# Designing a minibinder against EEF1A lysine methyltransferase 2

Target, EEF1A lysine methyltransferase 2: MASTENTHAQNNSSAPCVEDDFTPSALGTKEYWDNAYRRELETYKDIGDVGEIWFGEGSMRRVIQWMQKQNIPLHVAILDIGMGNGVFLVELAKQGFTNLTGIDYSIASVELTRSILEGEDLTDIKVQEQDFLSLSPELKGFDMCIDKGTFDAISLSPEGQEMSKQRYVTSLRAALKPHGHFVITSCNWTKEQLLKIFSPGFDLVQELPTPRFQFAGVTGNSVTSLVLRKHS

Starting binder: SRIAERRRRKAEAMAAEIRYQAKATAEREGLPGLTDEEIDDFARYLRENAEEINPLFFRKLLRLLIQKGRENTAALAAQ

Here is the predicted structure of the unmutated complex.
Amino acid sequence: MASTENTHAQNNSSAPCVEDDFTPSALGTKEYWDNAYRRELETYKDIGDVGEIWFGEGSMRRVIQWMQKQNIPLHVAILDIGMGNGVFLVELAKQGFTNLTGIDYSIASVELTRSILEGEDLTDIKVQEQDFLSLSPELKGFDMCIDKGTFDAISLSPEGQEMSKQRYVTSLRAALKPHGHFVITSCNWTKEQLLKIFSPGFDLVQELPTPRFQFAGVTGNSVTSLVLRKHS
Amino acid sequence: SRIAERRRRKAEAMAAEIRYQAKATAEREGLPGLTDEEIDDFARYLRENAEEINPLFFRKLLRLLIQKGRENTAALAAQ
């Protein structure tokens, strides 16, 4: 799953916005992502293009700025769920974070990320092929889990949105330490929807300010970014 | 450069795709309010902002375009 950016500030009511579409699509399939990342790997090897940053560089910057403002220690264990091309891991490492793990269920994503990390001389980052929806006892003890677009994509799975959501929440709770932070940036889910899905077991810490999308007479947020904190 | 050319080709592909999808939907649903001018505006937005558009946001833009077409069609029917 690729990580991306964009985003929006909130009002107390939803701004007029595009109706969200959870109809199953190729974007919810492993085959789509395997093919996409294979092409990105070929391009990276050919011309050095790491690919595009999902939701843009601003969404990564906003998360990192929040972490810095909160004085998050540089050695905390961070998991990037659905790391895609690994660019967020690169940015976190450049900002001094030293305990980074990235996972993606696409082996092509893993290969692409490893190639980019090698090119950046960032070989200490742990990168693993893992389906986050399959509960793994090895994925535990994280102080922070970050999701940029992965929860959106699994919600489009032909195999059932409700089951995928439940498995995601179960795996997330298992991965995070008590009081750990979950940072999610989503294009498809509203703040209210995300809180409803995660609120049994998590509290909202902060909604990160996101740019307003204004086009064709419609104003809204292209993404929603929330920081949640796991209960004990 | 080869990266710049790649970016340009991707932008044109997205602009072409939204046009194709919008016209197919307009034919299927009978949406005279989904005009060529509106489709061109969205295609231009995609072309000019391609580096910030991912497949999920593309879906949102397409749905916005269709929704405007439906609203415009309803307004025409009310006249």
């Amino acid at each position: 799953m690729a990580s991306t950016e964009n985003t929006h500030a909130q009002n107390n009511s939803s701004a007029p916005c595009v109706e969200d579409d959870f109809t199953p699509s190729a974007l919810g399939t492993k085959e789509y992502w395997d093919n996409a990342y294979r092409r990105e790997l070929e391009t990276y090897k050919d011309i050095g293009d790491v690919g595009e940053i999902w939701f843009g560089e601003g969404s990564m910057r906003r998360v990192i700025q929040w972490m810095q403002k909160q004085n998050i220690p540089l050695h905390v264990a961070i998991l990037d769920i659905g790391m895609g091309n690994g660019v967020f891991l690169v940015e976190l490492a450049k900002q001094g974070f030293t305990n980074l793990t990235g996972i993606d269920y696409s082996i092509a994503s893993v290969e692409l990320t490893r190639s980019i990390l090698e090119g950046e001389d960032l070989t200490d980052i742990k990168v693993q092929e893992q389906d986050f929806l399959s509960l793994s006892p090895e994925l535990k003890g994280f102080d922070m889990c970050i999701d940029k677009g992965t929860f959106d994509a699994i919600s489009l799975s032909p195999e059932g949105q409700e089951m995928s959501k439940q498995r995601y929440v179960t795996s997330l709770r298992a991965a995070l330490k008590p009081h750990g932070h979950f940072v999610i940036t989503s294009c498809n889910w509203t703040k209210e929807q995300l809180l409803k899905i995660f609120s049994p077991g998590f509290d909202l810490v902060q909604e990160l300010p996101t740019p307003r999308f204004q086009f064709a007479g419609v104003t809204g947020n292209s993404v929603t970014s929330l920081v949640l904190r796991k209960h004990s | 450069s080869r990266i710049a050319e790649r970016r340009r080709r991707k932008a044109e592909a997205m602009a072409a795709e939204i046009r194709y999808q919008a016209k197919a939907t307009a034919e299927r649903e009978g949406l005279p309010g989904l005009t060529d001018e509106e489709i061109d505006d969205f295609a231009r937005y995609l072309r000019e902002n391609a580096e910030e558009i991912n497949p999920l946001f593309f879906r949102k833009l397409l749905r916005l375009l269709i929704q405007k077409g439906r609203e415009n069609t309803a307004a025409l029917a009310a006249q």

All structures and binding effects here come from computation, not measurement.

## Trial 1: p.Arg6Ser

The starting binder is our first reference. Its Arg6, in helix 1, forms salt bridges with target Glu40 and Asp49 and rests against Thr43. What happens with the much shorter side chain of p.Arg6Ser?

Result: The change is computed to be unfavorable and is dropped. Serine only grazes target Ile47 and Asp49, and is probably too short to engage this surface.

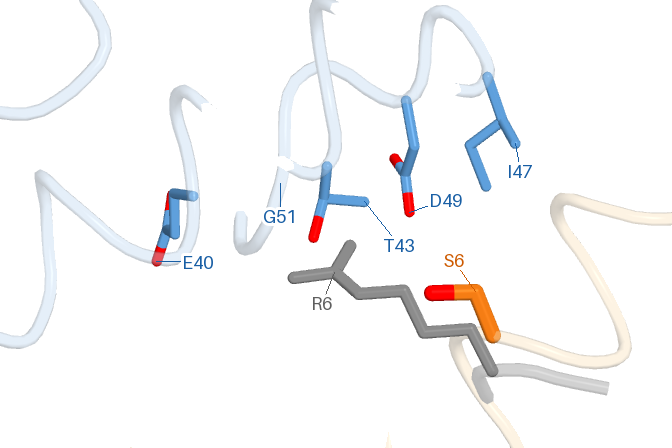
Binder p.Arg6Ser, with the old side chain in gray, the new in orange, and target residues including Glu40, Thr43 and Asp49 in blue. These views use one predicted model apiece and draw its polar contacts as dashes; only those that persist from model to model count as bonds in the text.

## Trial 2: p.Glu52Gln

Binder Glu52, in helix 2, has no lasting contact with the target. Does it matter if p.Glu52Gln removes its charge but keeps its size?

Result: The change is computed to be neutral, and the reference stays. Glutamine brushes target Phe55, the binder shifts, and its Lys60 stops packing against target Cys187. The charge seems to matter little.

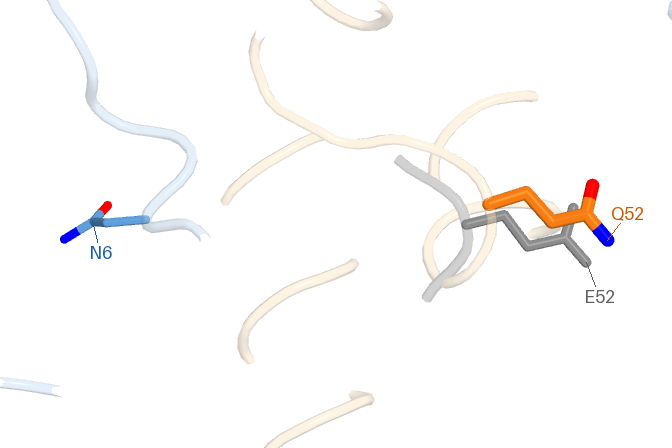
Binder p.Glu52Gln, shown with target Asn6.

## Trial 3: p.Arg59Phe

In helix 3, binder Arg59 hydrogen-bonds to the backbone of target Asp21 and Thr23 and lies against Asp21 and Leu156. How does an aromatic ring, p.Arg59Phe, fare here?

Result: This variant is less likely to bind, by the model, and is set aside. It cannot be placed reliably on the target, so its contacts are unknown. One plausible cost is that the ring cannot donate arginine's hydrogen bonds.

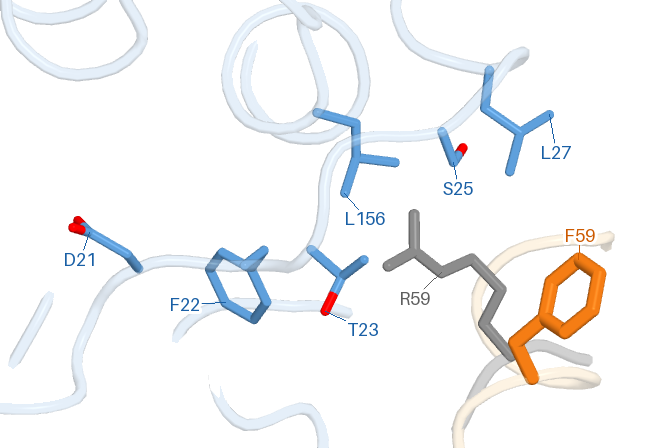
Binder p.Arg59Phe, with target Asp21, Thr23 and Leu156.

## Trial 4: p.Arg59Leu

Consider the same binder arginine, bonded to the target loop at Asp21 and Thr23. What would you expect from p.Arg59Leu, a smaller, branched hydrocarbon?

Result: Leucine is computed to be unfavorable, so arginine remains. The binder moves, Leu59 meets target Leu27, and binder Lys60 gains a hydrogen bond to the backbone of target Asn221. In this setting, those gains apparently do not repay the loss of arginine's contacts.

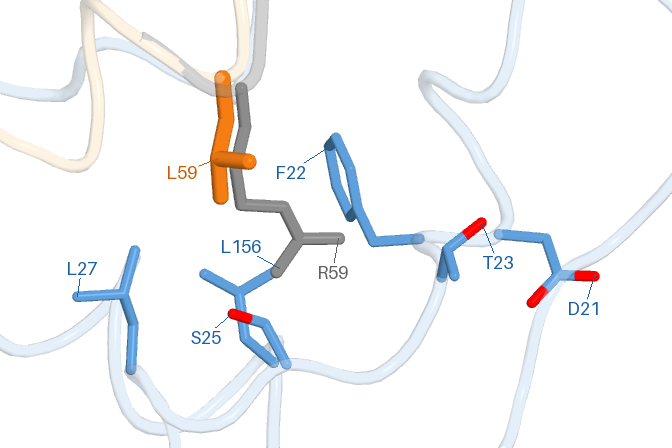
Binder p.Arg59Leu, with target Asp21, Thr23 and Leu27.

## Trial 5: p.Ile3Asn

Binder Ile3, early in helix 1, sits against target Ile47 and Asp49. What follows when p.Ile3Asn puts a polar amide there?

Result: By the model, binding becomes less likely, and Ile3 stays. Asparagine just skims target Gly48 as the binder repositions. Binder Arg2 loses target Asp46 and Ile47, and binder Arg6 loses its bridge to target Glu40, although some new packing appears. Isoleucine's hydrophobic contact may hold its charged neighbors in register.

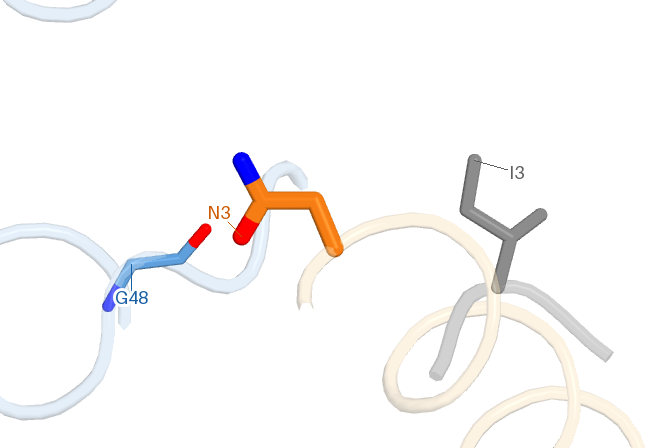
Binder p.Ile3Asn near target Gly48, with the old binder laid onto the new pose.

## Trial 6: p.Leu61Trp

Binder Leu61, in helix 3, touches Phe213 on a target strand. How does the interface respond to the large indole of p.Leu61Trp?

Result: The change is computed to be unfavorable and is not kept. Tryptophan reaches target Phe213 and Phe215, but the binder shifts. It gains contacts with target Thr23, Ser25 and Leu27, while its Arg6, Arg7 and Pro55 lose contacts with target Thr43, Asp49 and Leu27, respectively. The added bulk probably disturbs the wider fit.

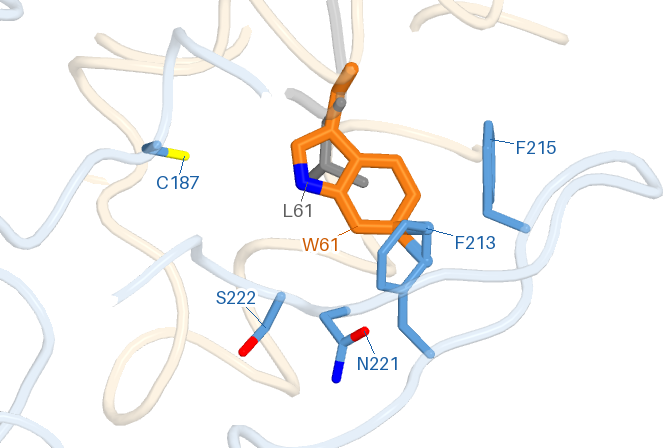
Binder p.Leu61Trp near target Phe213 and Phe215, with the old binder laid onto the new pose.

## Trial 7: p.Asp41Ala

Binder Asp41, in helix 2, makes only glancing contact with target Phe215. What does trading its carboxylate side chain for a methyl, p.Asp41Ala, do?

Result: The variant is about as likely to bind, by the model, and the reference keeps aspartate. Alanine settles against target Phe215, but so small a contact may add little.

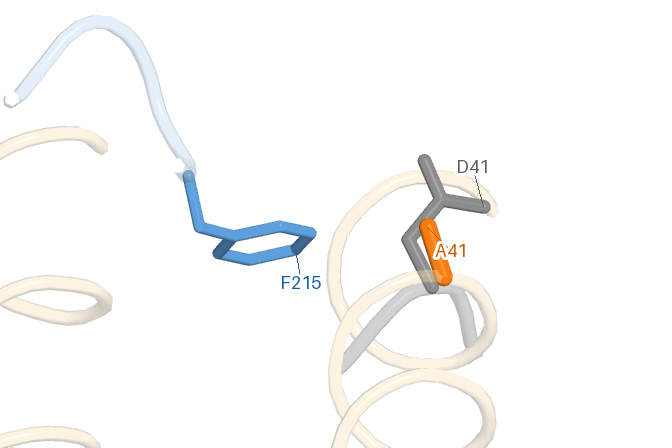
Binder p.Asp41Ala beside target Phe215.

## Trial 8: p.Ala50Asn

Binder Ala50, also in helix 2, has no regular partner on the target. Will p.Ala50Asn make a difference?

Result: It is computed to be unfavorable, and alanine stays. Asparagine finds no partner either. Binder Leu56 and Phe57 lose target Cys187, and Phe57 also loses target Phe213, while binder Lys10 and Glu52 gain contacts. Asparagine suits helices less well than alanine, so the effect may travel through the binder's fold.

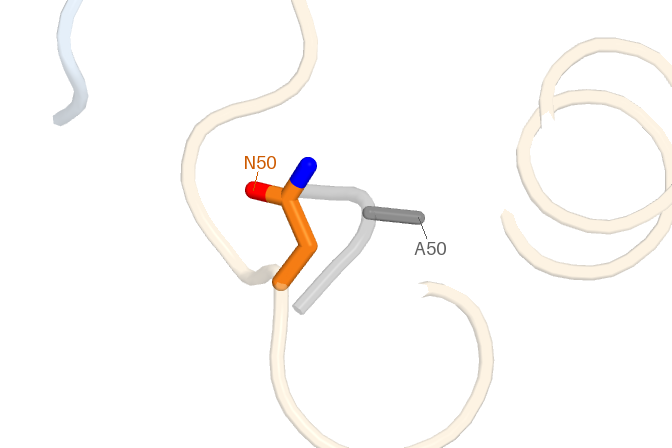
Binder p.Ala50Asn, with the old binder laid onto the new pose and no target residue close enough to draw.

## Trial 9: p.Glu38Met

Glu38 is another residue of binder helix 2 without a stable target contact. What comes of p.Glu38Met, which makes it nonpolar while leaving it long and flexible?

Result: This design is more likely to bind, by the model, and becomes the reference. Methionine packs against target Ala216, whose backbone gains a hydrogen bond with binder Asp41. Binder Lys68 moves from that alanine to target Gly217 and Val218, while binder Pro55 and Leu56 lose some packing. A closer fit around the target's Ala216 loop is the likely benefit.

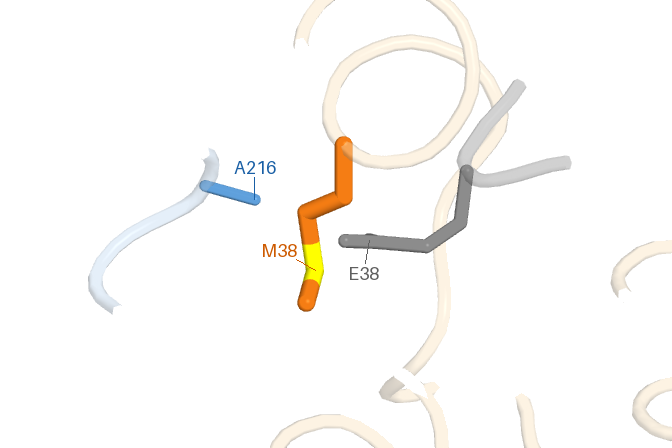
Binder p.Glu38Met beside target Ala216.

## Trial 10: p.Leu61Glu

In the new reference, binder Leu61 lies against both Phe213 and Phe215 of the target. What if p.Leu61Glu places a carboxylate there?

Result: The change is computed to be strongly unfavorable and is rejected. No dependable bound arrangement emerges. Burying a charge against two phenyl rings would strip away its water without supplying a partner, which probably explains the large penalty.

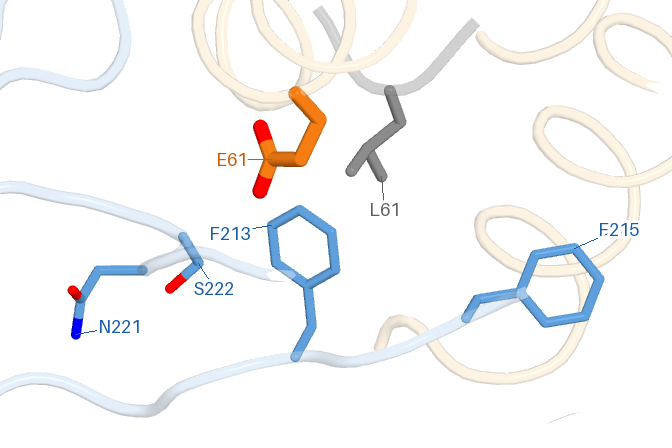
Binder p.Leu61Glu, with target Phe213, Phe215, Asn221 and Ser222.

## Trial 11: p.Pro55His

Binder Pro55 opens helix 3 and contacts target Leu27. How does p.Pro55His compare, with an imidazole in place of proline's backbone ring?

Result: The effect is computed to be neutral, so proline is retained. Histidine also rests on target Leu27, suggesting that either ring can supply this contact.

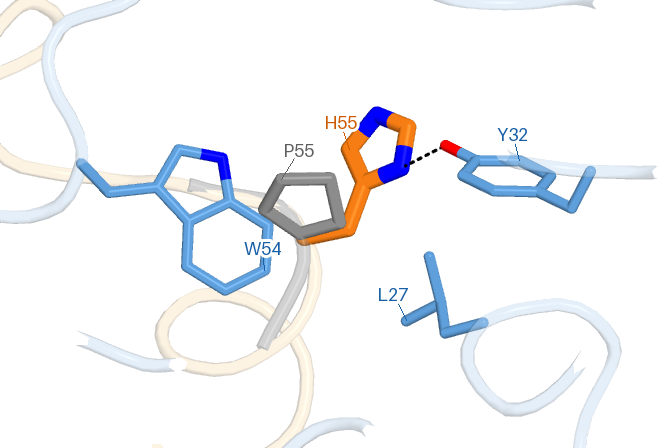
Binder p.Pro55His, with target Leu27, Tyr32 and Trp54.

## Trial 12: p.Phe57Leu

Binder Phe57, in helix 3, nestles against target Cys187, Phe213 and Ser222. What is the effect of p.Phe57Leu, still hydrophobic but smaller?

Result: Leucine is computed to be favorable and joins Met38 in the reference. It keeps target Cys187 and Ser222 and exchanges Phe213 for Phe55. Binder Lys60 gains a hydrogen bond to the backbone of target Ser222. The smaller side chain may let helix 3 sit more snugly.

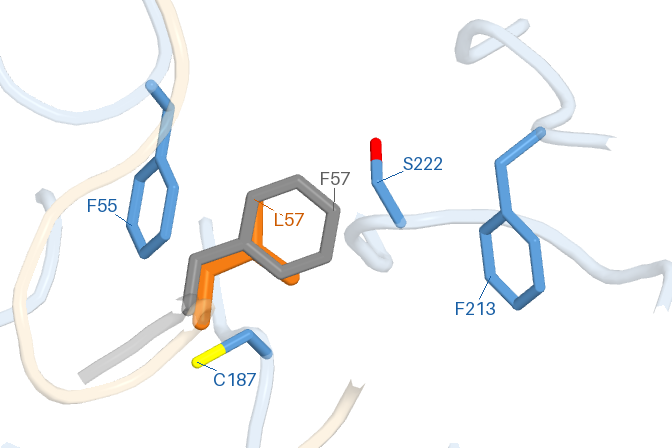
Binder p.Phe57Leu, with target Phe55, Cys187, Phe213 and Ser222.

## Trial 13: p.Ile18Gly

Binder Ile18, in helix 1, makes no persistent contact with the target. What happens when p.Ile18Gly removes the side chain altogether?

Result: Binding is more likely, by the model, and Gly18 enters the reference alongside Met38 and Leu57. Glycine has no steady partner either, and binder Lys68 loses target Gly217. The contacts do not explain this gain, and glycine usually destabilizes a helix.

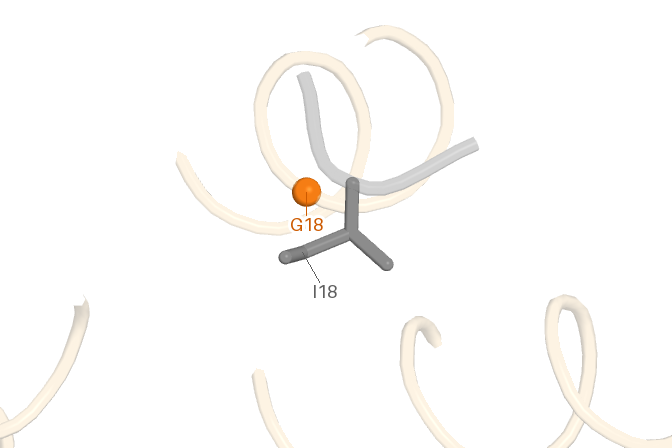
Binder p.Ile18Gly, with no target residue near enough to show.

## Trial 14: p.Leu65Met

Binder Leu65, in helix 3, leans on target Phe215. Does it matter if p.Leu65Met swaps one nonpolar side chain for another?

Result: The swap is computed to be unfavorable, and leucine stays. Methionine still meets target Phe215, and binder Asn54 adds a backbone hydrogen bond to target Glu52, so the contacts offer no clear cause. Ordering methionine's more flexible chain may cost more.

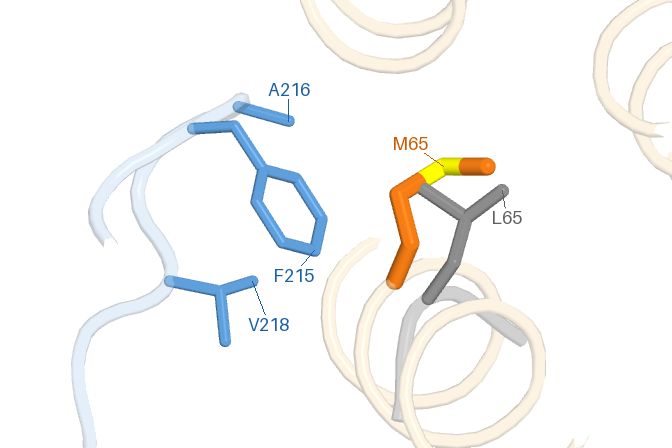
Binder p.Leu65Met, with target Phe215, Ala216 and Val218.

## Trial 15: p.Arg59Leu

In the present reference, binder Arg59 holds the target only through a hydrogen bond to the Thr23 backbone. How does p.Arg59Leu fare on this background?

Result: This time the change is computed to be neutral, and the reference keeps arginine. The binder shifts, and Leu59 packs among target Phe22, Pro24 and Leu27. Binder Phe58 gains target Phe22, and binder Leu64 gains target Val218. Compared with trial 4, arginine has less to lose and leucine finds more nonpolar surface, which may even the trade.

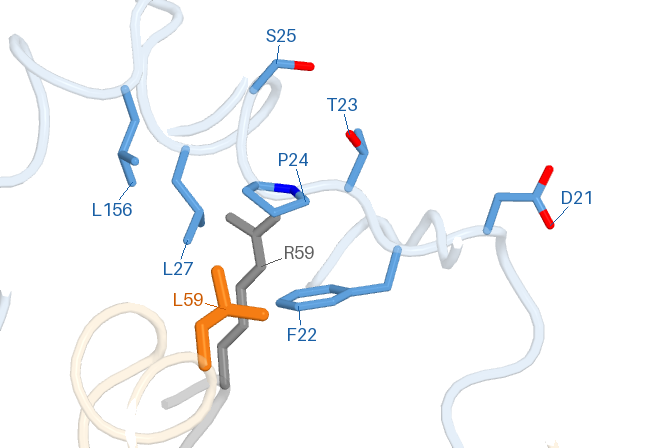
Binder p.Arg59Leu, with target Phe22, Thr23, Pro24 and Leu27.

## Trial 16: p.Arg6Tyr

Binder Arg6 still bridges to target Glu40 and Asp49 and touches Thr43. What do you expect from p.Arg6Tyr, large but uncharged?

Result: By the model, binding is about equally likely, and Arg6 remains. Tyrosine lies across target Thr43, Ile47 and Asp49. Its packing seems to make up for the salt bridges, something the short serine could not offer.

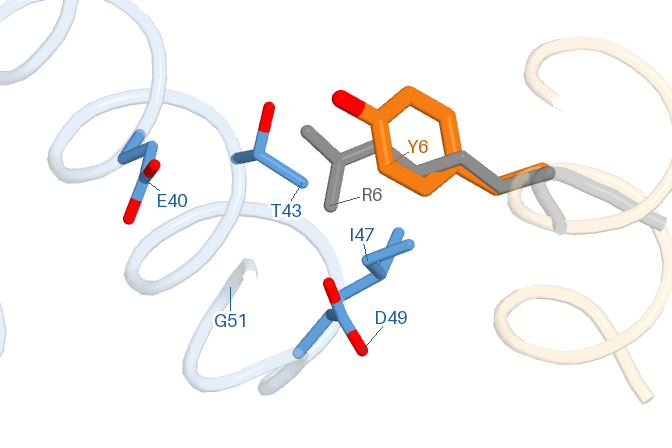
Binder p.Arg6Tyr, with target Glu40, Thr43, Ile47 and Asp49.

## Trial 17: p.Tyr45Leu

Binder Tyr45, in helix 2, contacts the rings of target Phe213 and Phe215. How does the aromatic-to-aliphatic change p.Tyr45Leu play out?

Result: It is computed to be unfavorable, so tyrosine is kept. Leucine touches both rings, but other contacts rearrange. Binder Asn49 and Leu57 gain target Phe213, and binder Pro55 gains target Trp54, while binder Asn54, Leu57 and Lys60 lose packing with target Phe55, Ser222 and Cys187, respectively. Tyrosine's broad ring may help position the neighboring interface.

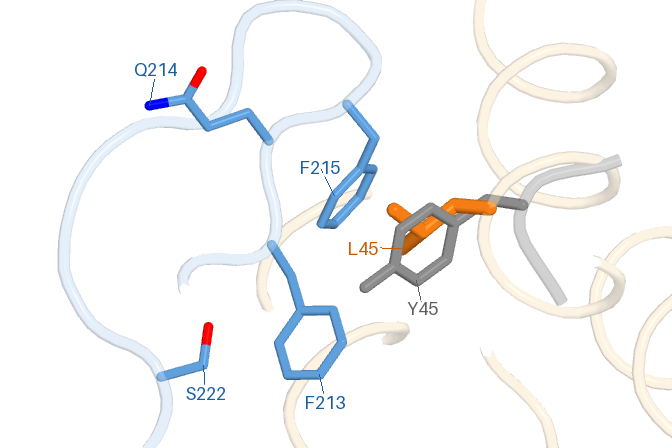
Binder p.Tyr45Leu, with target Phe213, Gln214, Phe215 and Ser222.

## What does this target want from a binder?

The best design of the series carries p.Ile18Gly, p.Glu38Met and p.Phe57Leu. By the model, it is far more likely to bind than the starting binder, and its interface is predicted with confidence.

Final binder: SRIAERRRRKAEAMAAEGRYQAKATAEREGLPGLTDEMIDDFARYLRENAEEINPLLFRKLLRLLIQKGRENTAALAAQ

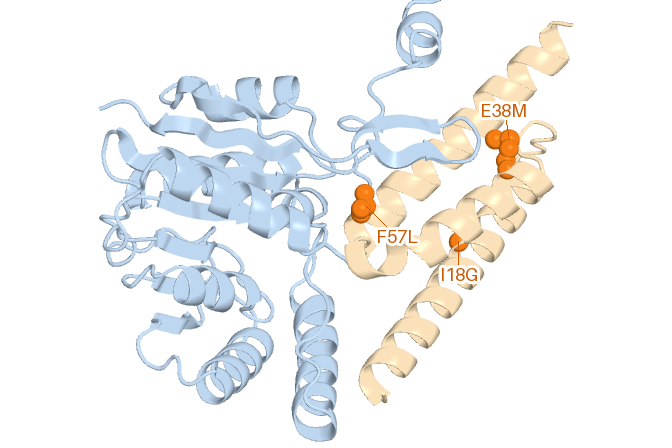
The final complex, with the target in pale blue, the binder in pale orange, and side chains that differ from the start as orange spheres.

The predictions favor nonpolar cover for target Phe213, Phe215 and Ala216, supplied by binder Met38, Phe42, Tyr45, Leu61, Leu64 and Leu65. Shape matters too: tyrosine is preferred to leucine at binder position 45, yet leucine is preferred to phenylalanine at 57, tryptophan at 61 and methionine at 65.

Around target Glu40, Asp46, Asp49 and Glu52, the favored binder presents basic Arg2, Arg6, Arg7 and Lys10, with hydrophobic Ile3 against target Ile47. Binder position 6 appears to need reach more than charge. Binder Arg59 and Lys60 donate hydrogen bonds to target loop backbones, although leucine can match arginine at 59 in the final background.

Above all, the predictions advise against a negative charge at binder position 61. They also disfavor serine at 6, phenylalanine at 59, and asparagine at 3 or 50. Positions without target contacts deserve attention as well, since the model prefers alanine at 50 and, for reasons that remain unclear, glycine at 18.